# Tuning a nanobody against a bacterial DUF2442 protein

The starting design is a nanobody that sits across several strands and neighbouring loops of its target, a bacterial DUF2442 domain-containing protein. All structures and binding outcomes here are computed predictions, not laboratory measurements.

Target: MLYIACEVHVDMNKVVSVKPLDGKIVAVVLSDGRSGIFDVAPYIKSDFFQRLNEEAYFRQVSLFFTGIGWPEGQDLGPDTIAAELQPMSE

Starting design: QGQLVESGGGLVQPGGSLRLSCADAGDISRRPLMAWYRQAPGKERELVARILSSGSTDYADFVKGRFTISRDNAKSTLYLQMNSLKPEDTAMYYCARLASVWSWSSYWGQGTRVTVSA

This is the structural model for those sequences.
Amino acid sequence: MLYIACEVHVDMNKVVSVKPLDGKIVAVVLSDGRSGIFDVAPYIKSDFFQRLNEEAYFRQVSLFFTGIGWPEGQDLGPDTIAAELQPMSE
Amino acid sequence: QGQLVESGGGLVQPGGSLRLSCADAGDISRRPLMAWYRQAPGKERELVARILSSGSTDYADFVKGRFTISRDNAKSTLYLQMNSLKPEDTAMYYCARLASVWSWSSYWGQGTRVTVSA
């Protein structure tokens, strides 16, 4: 029998917490321990993303796979968030 | 250590300009998020503009290019340059900063009044 049951420690970022703020911003915590705010506004380019300009809709953000997402399927990956995260601890 | 003091409001005719200032007694360069909000009589407080420590800005739709948020780290001061003012811009204007991402709490100034009337 070749059954691999392992606890995989993936050294990849993932978003473990997200909270919407005013101004198209989210507060996030990443799995590597970094936390801070991420500016969503530059990513609202396509027609599909335009609903994010509606504050009530924007505030429905939640965790989605390893990143964040919104109910109609808009999403942003953890690598994008990590690259542009503004840390709070500095 | 976190006090914000707004100034620069006043009475102005439509089409005029004002520059609002917000002095931050602490170190403004360390604020991850600062913003201007406004509240007209009988209305909810609403975001006007915000600026991140990166320098990235965003504006409410009603601004339509007329206002510019900026900051001067050396003077520990946040600004709102308001051009092409309209009567509907009449409101109390408040400076705000984010205190903590884990517990949303904002420090607010006392506000400065802007009145735009013909």

Numbering runs sequentially along each chain, with no antibody scheme. In the binder's CDR2, Arg50 forms a salt bridge with target Asp39, and Leu52 lies against target Ile25. CDR1 reaches target Ile25 and Met88, framework residues Tyr37 and Leu47 meet target Asp22, and CDR3 covers a mostly nonpolar patch around target Ala27 and Val29.

Every mutation is in the binder, and the partners it touches are in the target. Each trial is compared with the parent sequence, meaning the best design up to that point.

## Trial 1: Leu33 and Ser56

Threonine goes in place of Leu33, which rests on target Ile25, and lysine in place of Ser56, which hydrogen-bonds to target Asp39. The result is a large predicted loss, and both are dropped. The variant has no reliable bound position, so contacts cannot show whether the added polarity at 33 or the added length and charge at 56 is responsible.

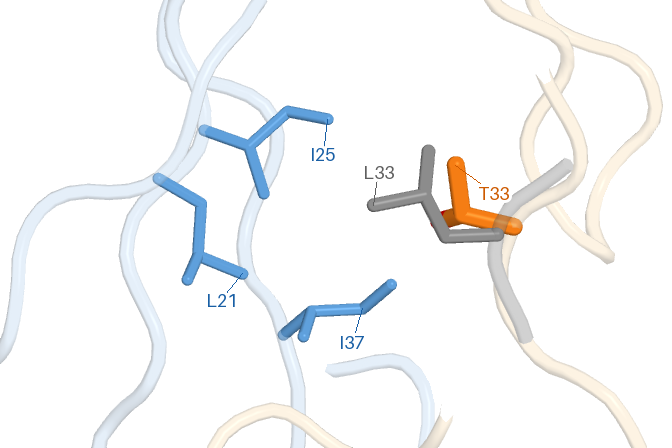
Threonine in place of Leu33, overlaid on the parent's pose near target Leu21, Ile25 and Ile37, with the old side chain gray, the new one orange and target residues blue. The close-ups each come from a single predicted structure, whose polar contacts are dashed; the description keeps to bonds found in a majority of the models.

## Trial 2: Arg50, Ser54 and Ser56

This trial puts tyrosine in place of Arg50 and threonine in place of both Ser54 and Ser56. The arginine engages target Asp39, Ile25 and the Gly23 backbone, while the serines bond to Gln86 and Asp39 respectively. The set is predicted to impair binding severely and is discarded. No dependable complex emerges. Losing the arginine's charge pairing is a plausible cause, though it is not isolated.

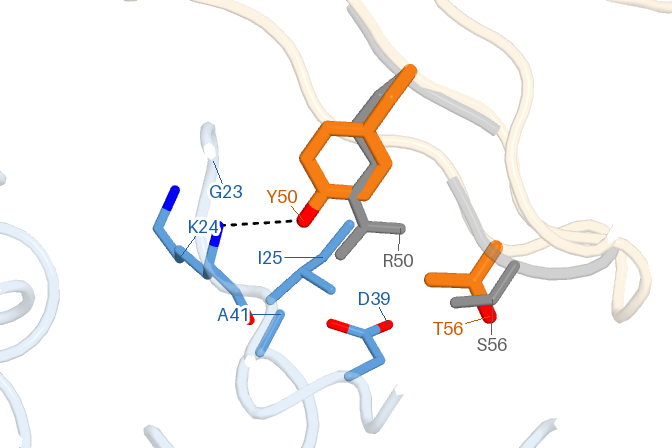
Tyrosine in place of Arg50 and threonine in place of Ser56, near target Gly23, Ile25 and Asp39.

## Trial 3: Arg50, Ser100 and Trp102

The mutations are glycine in place of Arg50, asparagine in place of Ser100 and valine in place of Trp102. Arg50 pairs with target Asp39, Ser100 grazes Met88, and Trp102 covers Val29 and Ser35. The predicted effect is strongly negative, so the parent sequence stands. The docking becomes uncertain, perhaps because two large contacting side chains disappear at once.

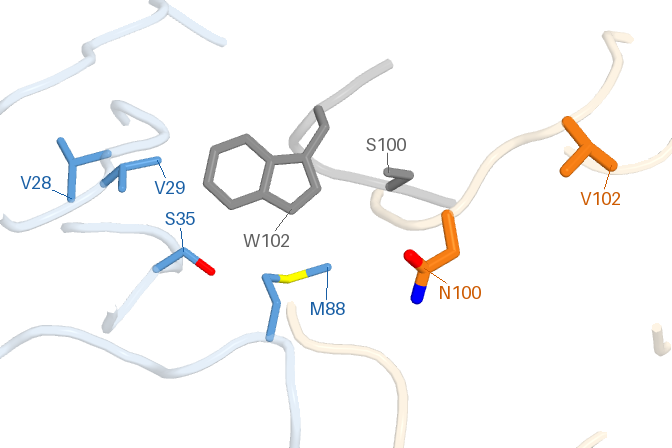
Valine in place of Trp102 and asparagine in place of Ser100, overlaid on the parent's pose near target Val29, Ser35 and Met88.

## Trial 4: Asp58

Tyrosine goes in place of Asp58, which forms a salt bridge with target Lys24. This is predicted to improve binding and is carried forward. Tyr58 lies against target Gly23 and Lys24, although the binder's Arg50 comes off Ile25 and its Trp104 off Leu21. A ring spread over the loop backbone and the lysine's hydrocarbon stem may be worth more than the charge pair.

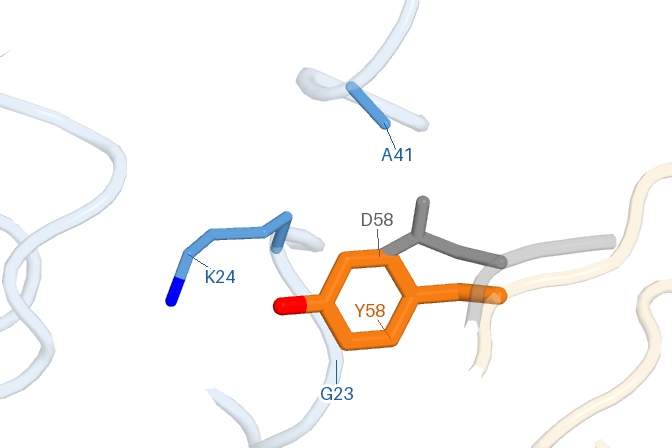
Tyrosine in place of Asp58, beside target Gly23 and Lys24.

## Trial 5: Pro32

Next is isoleucine in place of Pro32, which now touches target Ile37 and Met88. Predicted binding is about the same, and proline stays. Isoleucine keeps both partners, and binder Trp104 regains target Leu21. The proline ring itself seems inessential.

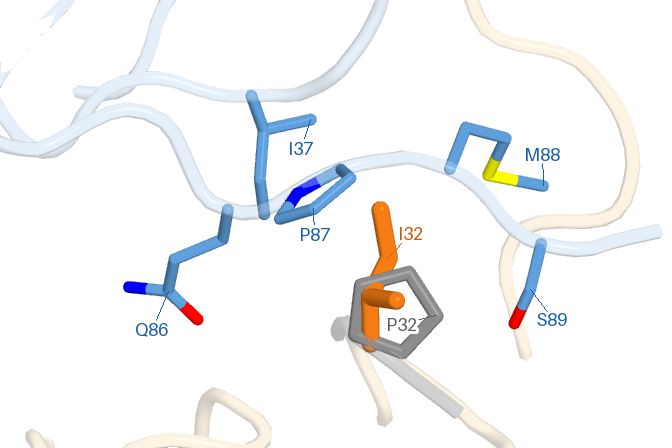
Isoleucine in place of Pro32, near target Ile37 and Met88.

## Trial 6: Ser53

Asparagine goes in place of Ser53, whose backbone and side chain both hydrogen-bond to target Gln86. The mutation is predicted to be tolerated, without earning adoption. Asn53 only brushes Gln86, and binder Leu52 slips off target Ile25, which suggests that the serine's bonds add little overall.

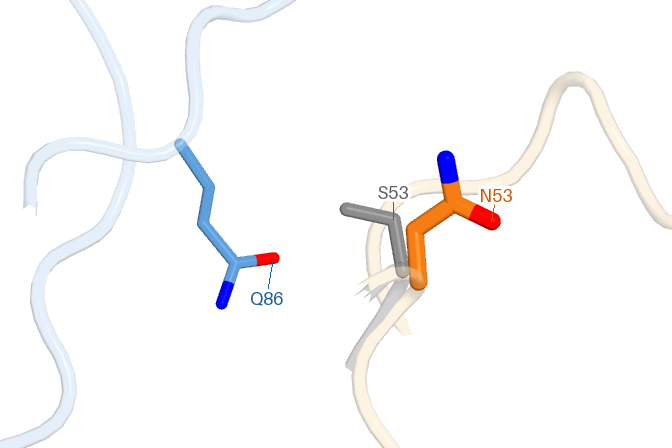
Asparagine in place of Ser53, beside target Gln86.

## Trial 7: Ser56 and Tyr58

This variant has tyrosine in place of Ser56, a hydrogen-bond partner of target Asp39, and isoleucine in place of Tyr58, which covers Gly23 and Lys24. The pair is predicted to be highly damaging and is rejected. Without a trustworthy bound structure, crowding near Asp39 and loss of the flat ring at 58 both remain guesses.

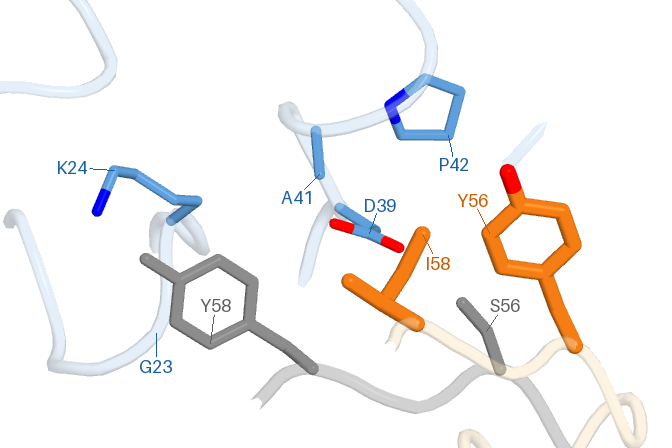
Isoleucine in place of Tyr58 and tyrosine in place of Ser56, near target Gly23, Lys24 and Asp39.

## Trial 8: Ser53 and Trp104

Arginine goes in place of Ser53, which bonds to target Gln86, and glutamate in place of Trp104, which now leans on Lys19 and Ala27. Together they give a predicted gain and enter the parent sequence.

Arg53 hydrogen-bonds to target Ser89 and the Pro87 backbone. Glu104 lies along target Lys19 and forms a salt bridge with Arg59, while binder Ser56 loses its bond to Asp39. Arginine's reach and an acid's fit between basic residues could each help, so neither gets sole credit.

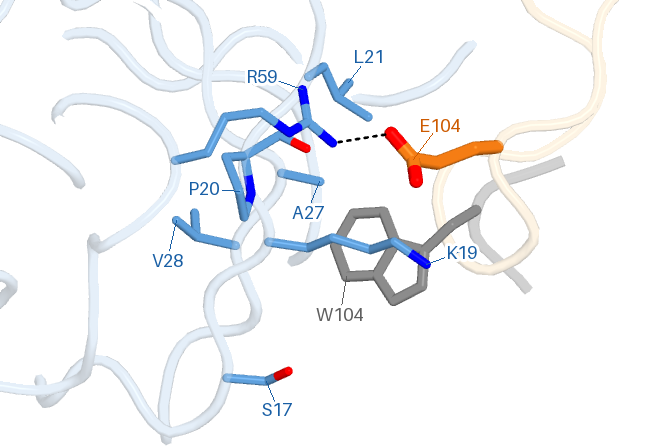
Glutamate in place of Trp104, near target Lys19, Ala27 and Arg59.

## Trial 9: Trp102

Valine goes in place of Trp102, which contacts target Lys19, Ala27 and Val29. The predicted effect is neutral, so tryptophan remains. Val102 keeps only a backbone hydrogen bond to Lys19, but binder Ser56 recovers target Asp39 and binder Val101 picks up Gly36, possibly compensating. This shifts suspicion for trial 3 toward its other mutations, although the background differs.

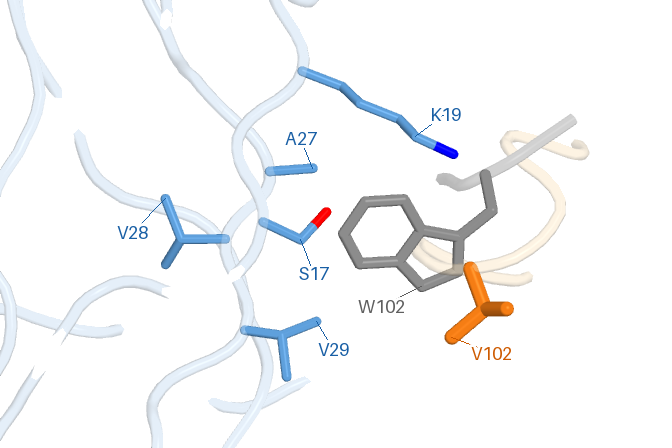
Valine in place of Trp102, near target Lys19, Ala27 and Val29.

## Trial 10: Ser103

Here threonine stands in place of Ser103, which skims target Lys19. Predicted binding holds level, and the parent sequence is unchanged. Thr103 finds no lasting partner, as expected of a peripheral position. Binder Glu104 comes near the like-charged target Asp22 with no evident net cost.

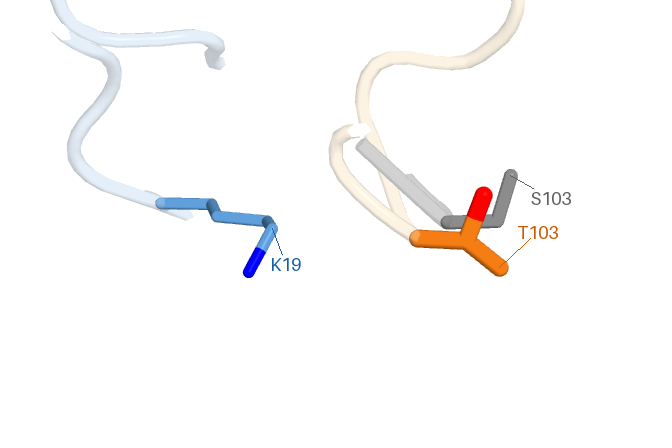
Threonine in place of Ser103, near target Lys19.

## Trial 11: Glu104

Aspartate goes in place of Glu104, which touches target Lys19 and pairs with Arg59. There is no clear predicted gain or loss, so glutamate stays. The shorter acid forms its salt bridge with Lys19 instead, apparently an even trade.

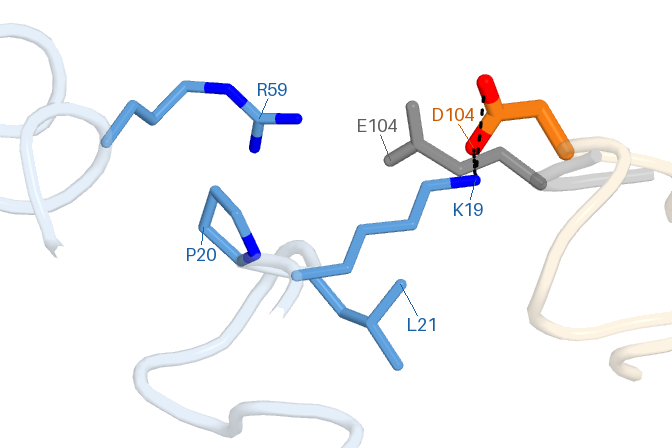
Aspartate in place of Glu104, near target Lys19 and Arg59.

## Trial 12: Arg30, Arg50 and Glu104

This trial combines threonine in place of Arg30, asparagine in place of Arg50 and methionine in place of Glu104. The Arg30 backbone bonds to target Ser89, while the other two form salt bridges with Asp39 and Arg59 respectively. The combination is predicted to diminish binding sharply and is dropped.

Thr30 meets target Glu90, Asn50 bonds to the Asp22 backbone, and Met104 rests on Lys19 and Leu21. Binder Leu33 and Leu52 also reach target Ile37. These contacts probably cannot repay the lost salt bridges.

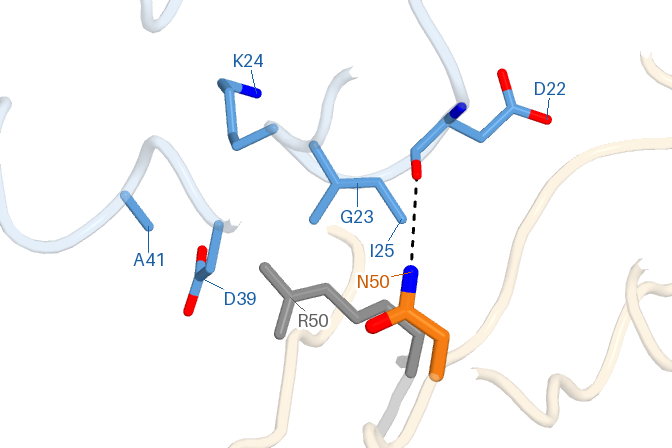
Asparagine in place of Arg50, near target Asp22, Gly23 and Asp39.

## Trial 13: Pro32

Alanine goes in place of Pro32, currently against target Met88. It is predicted to be tolerated but brings no advantage, so proline remains. Ala32 still reaches Met88, suggesting that a small nonpolar group suffices.

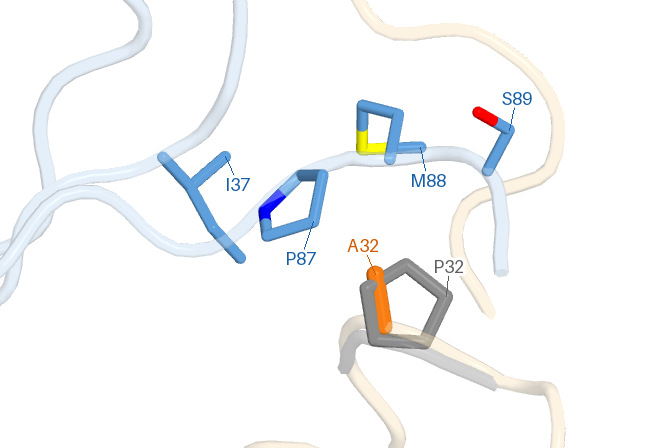
Alanine in place of Pro32, near target Pro87 and Met88.

## Trial 14: Trp102

Isoleucine goes in place of Trp102, which lies over target Lys19, Ala27 and Val29. Predicted binding hardly moves, and the mutation is not kept. Ile102 has no persistent contact, while binder Ser56 again bonds to target Asp39. The large ring appears less important than its contacts imply.

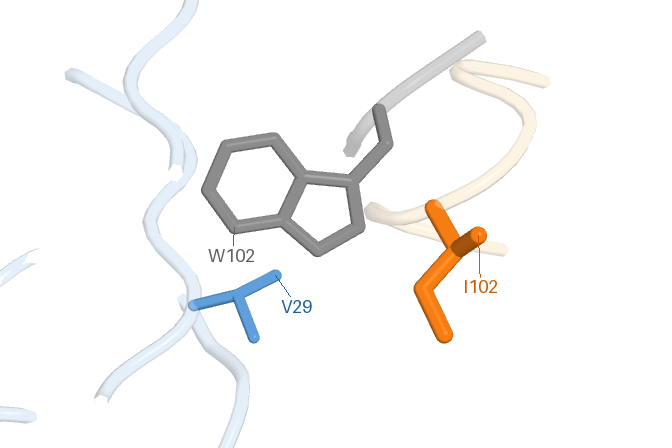
Isoleucine in place of Trp102 near target Val29, with the old binder overlaid on the new pose.

## Trial 15: Leu33

The mutation is isoleucine in place of Leu33, a neighbour of target Ile25. The predicted effect is negligible, and leucine stays. Ile33 touches both Ile25 and Ile37, while binder Trp102 loses target Val29. Matching size and nonpolar character probably explain the tolerance.

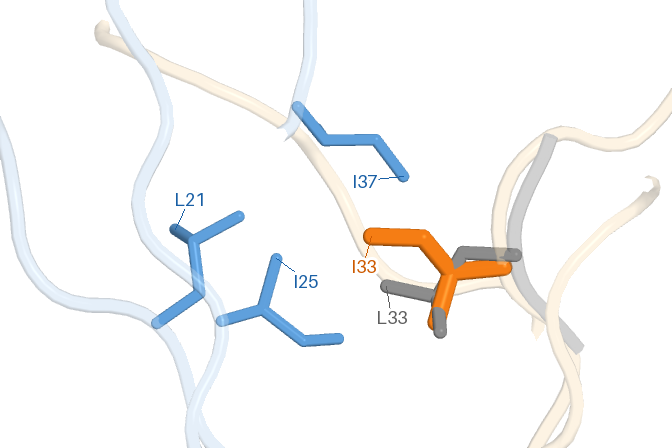
Isoleucine in place of Leu33, near target Ile25 and Ile37.

## Trial 16: Ser103

Leucine goes in place of Ser103, at the edge of target Lys19. Binding is predicted to be much the same, so serine is retained. Like threonine, leucine makes no consistent contact, presumably because this position lies outside the main interface.

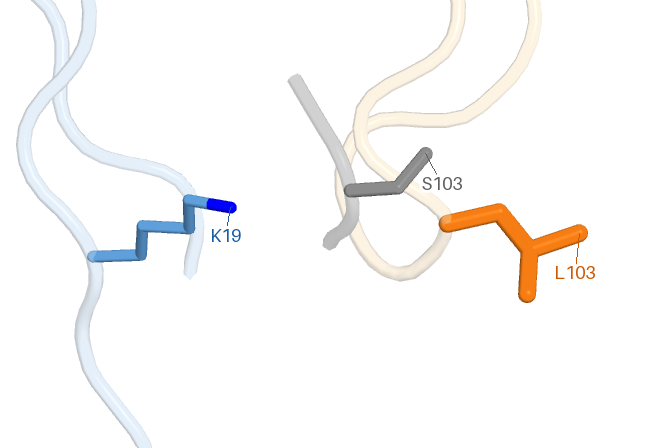
Leucine in place of Ser103, near target Lys19.

## Trial 17: Leu98, Trp102 and Glu104

CDR3 receives isoleucine in place of Leu98, valine in place of Trp102 and glycine in place of Glu104. Leu98 touches target Met88, Trp102 covers Lys19, Ala27 and Val29, and Glu104 engages Lys19 and Arg59. The set is predicted to boost binding, and all three are carried forward.

Ile98 contacts target Ile37 as well as Met88, while Val102 and Gly104 only skim the surface. Binder Pro32 gains target Ile37, Gln86 and Pro87, although binder Leu52 and Ser54 each give up a contact with Gln86. A slimmer CDR3 may let CDR1 settle closer. Valine alone is neutral in trial 9, but the other contributions cannot be separated.

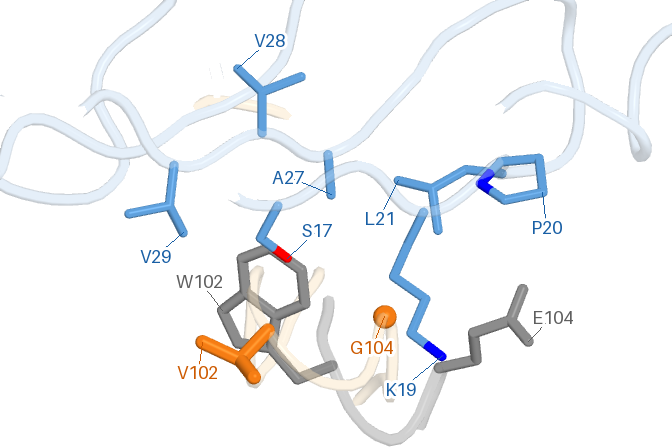
Valine in place of Trp102 and glycine in place of Glu104, near target Lys19, Leu21 and Val29.

## Trial 18: Leu33 and Leu52

Valine goes in place of Leu33, now on target Ile25 and Ile37, and lysine in place of Leu52, on Ile25 and Asp39. A large predicted loss follows, and neither is kept.

Val33 retains both partners, while Lys52 forms a salt bridge with Asp39 but leaves Ile25. Binder Ile98 gains target Leu21, yet binder Pro32 loses Gln86 and Pro87, and binder Ser54 loses its backbone bond to Gln86. A charge beside Arg50 may disturb this snug region, though the smaller valine could contribute.

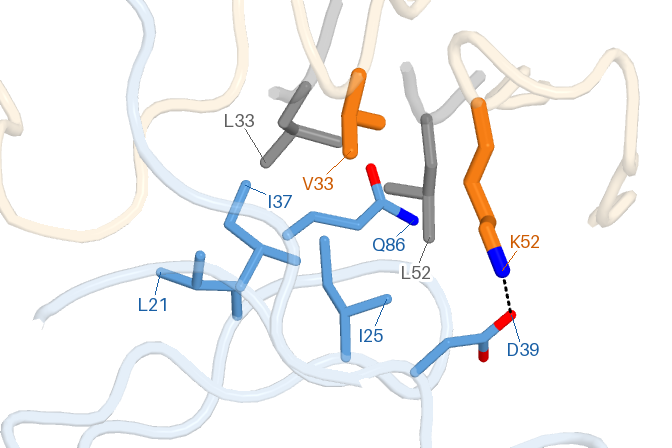
Lysine in place of Leu52 and valine in place of Leu33, near target Ile25, Ile37 and Asp39.

## Trial 19: Ser106

Phenylalanine goes in place of Ser106, which has no regular target partner. The predicted effect is positive, and the mutation is adopted. Phe106 makes only glancing contact with target Leu21, so the contacts do not really explain the gain.

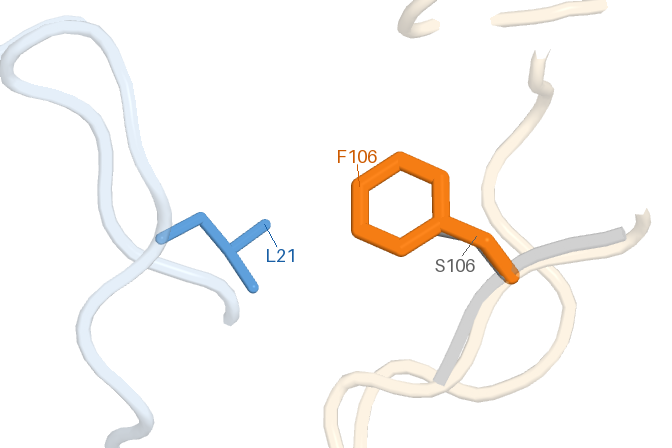
Phenylalanine in place of Ser106, near target Leu21.

## What the predictions favor

The best design is the trial 19 variant, predicted to bind far better than the start. It carries Arg53, Tyr58, Ile98, Val102, Gly104 and Phe106.

Final design: QGQLVESGGGLVQPGGSLRLSCADAGDISRRPLMAWYRQAPGKERELVARILRSGSTYYADFVKGRFTISRDNAKSTLYLQMNSLKPEDTAMYYCARIASVVSGSFYWGQGTRVTVSA

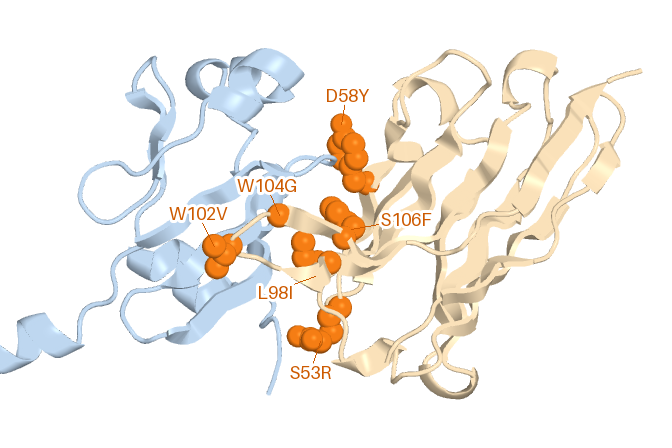
The final complex, with the target pale blue, the binder pale orange and side chains that differ from the start as orange spheres.

The predictions favor nonpolar side chains at binder positions 32, 33, 52, 98 and 101, covering target Ile25, Ala27, Ile37 and Met88. Polar contacts border this patch: binder Arg50 and Ser56 meet target Asp39, Tyr37 meets Asp22, and Arg53 and Ser54 hold the loop at Gln86 and Pro87. At binder position 58, tyrosine is preferred to an acid despite the neighbouring target lysine.

Binder positions 102 to 104 need little bulk, and position 106 favors phenylalanine over serine for unclear reasons. The changes to avoid are replacing Arg50, putting polar or charged residues at 33 or 52, and enlarging Ser56. Each appears only in variants with large predicted losses, but always alongside other mutations, so its individual cost remains an inference.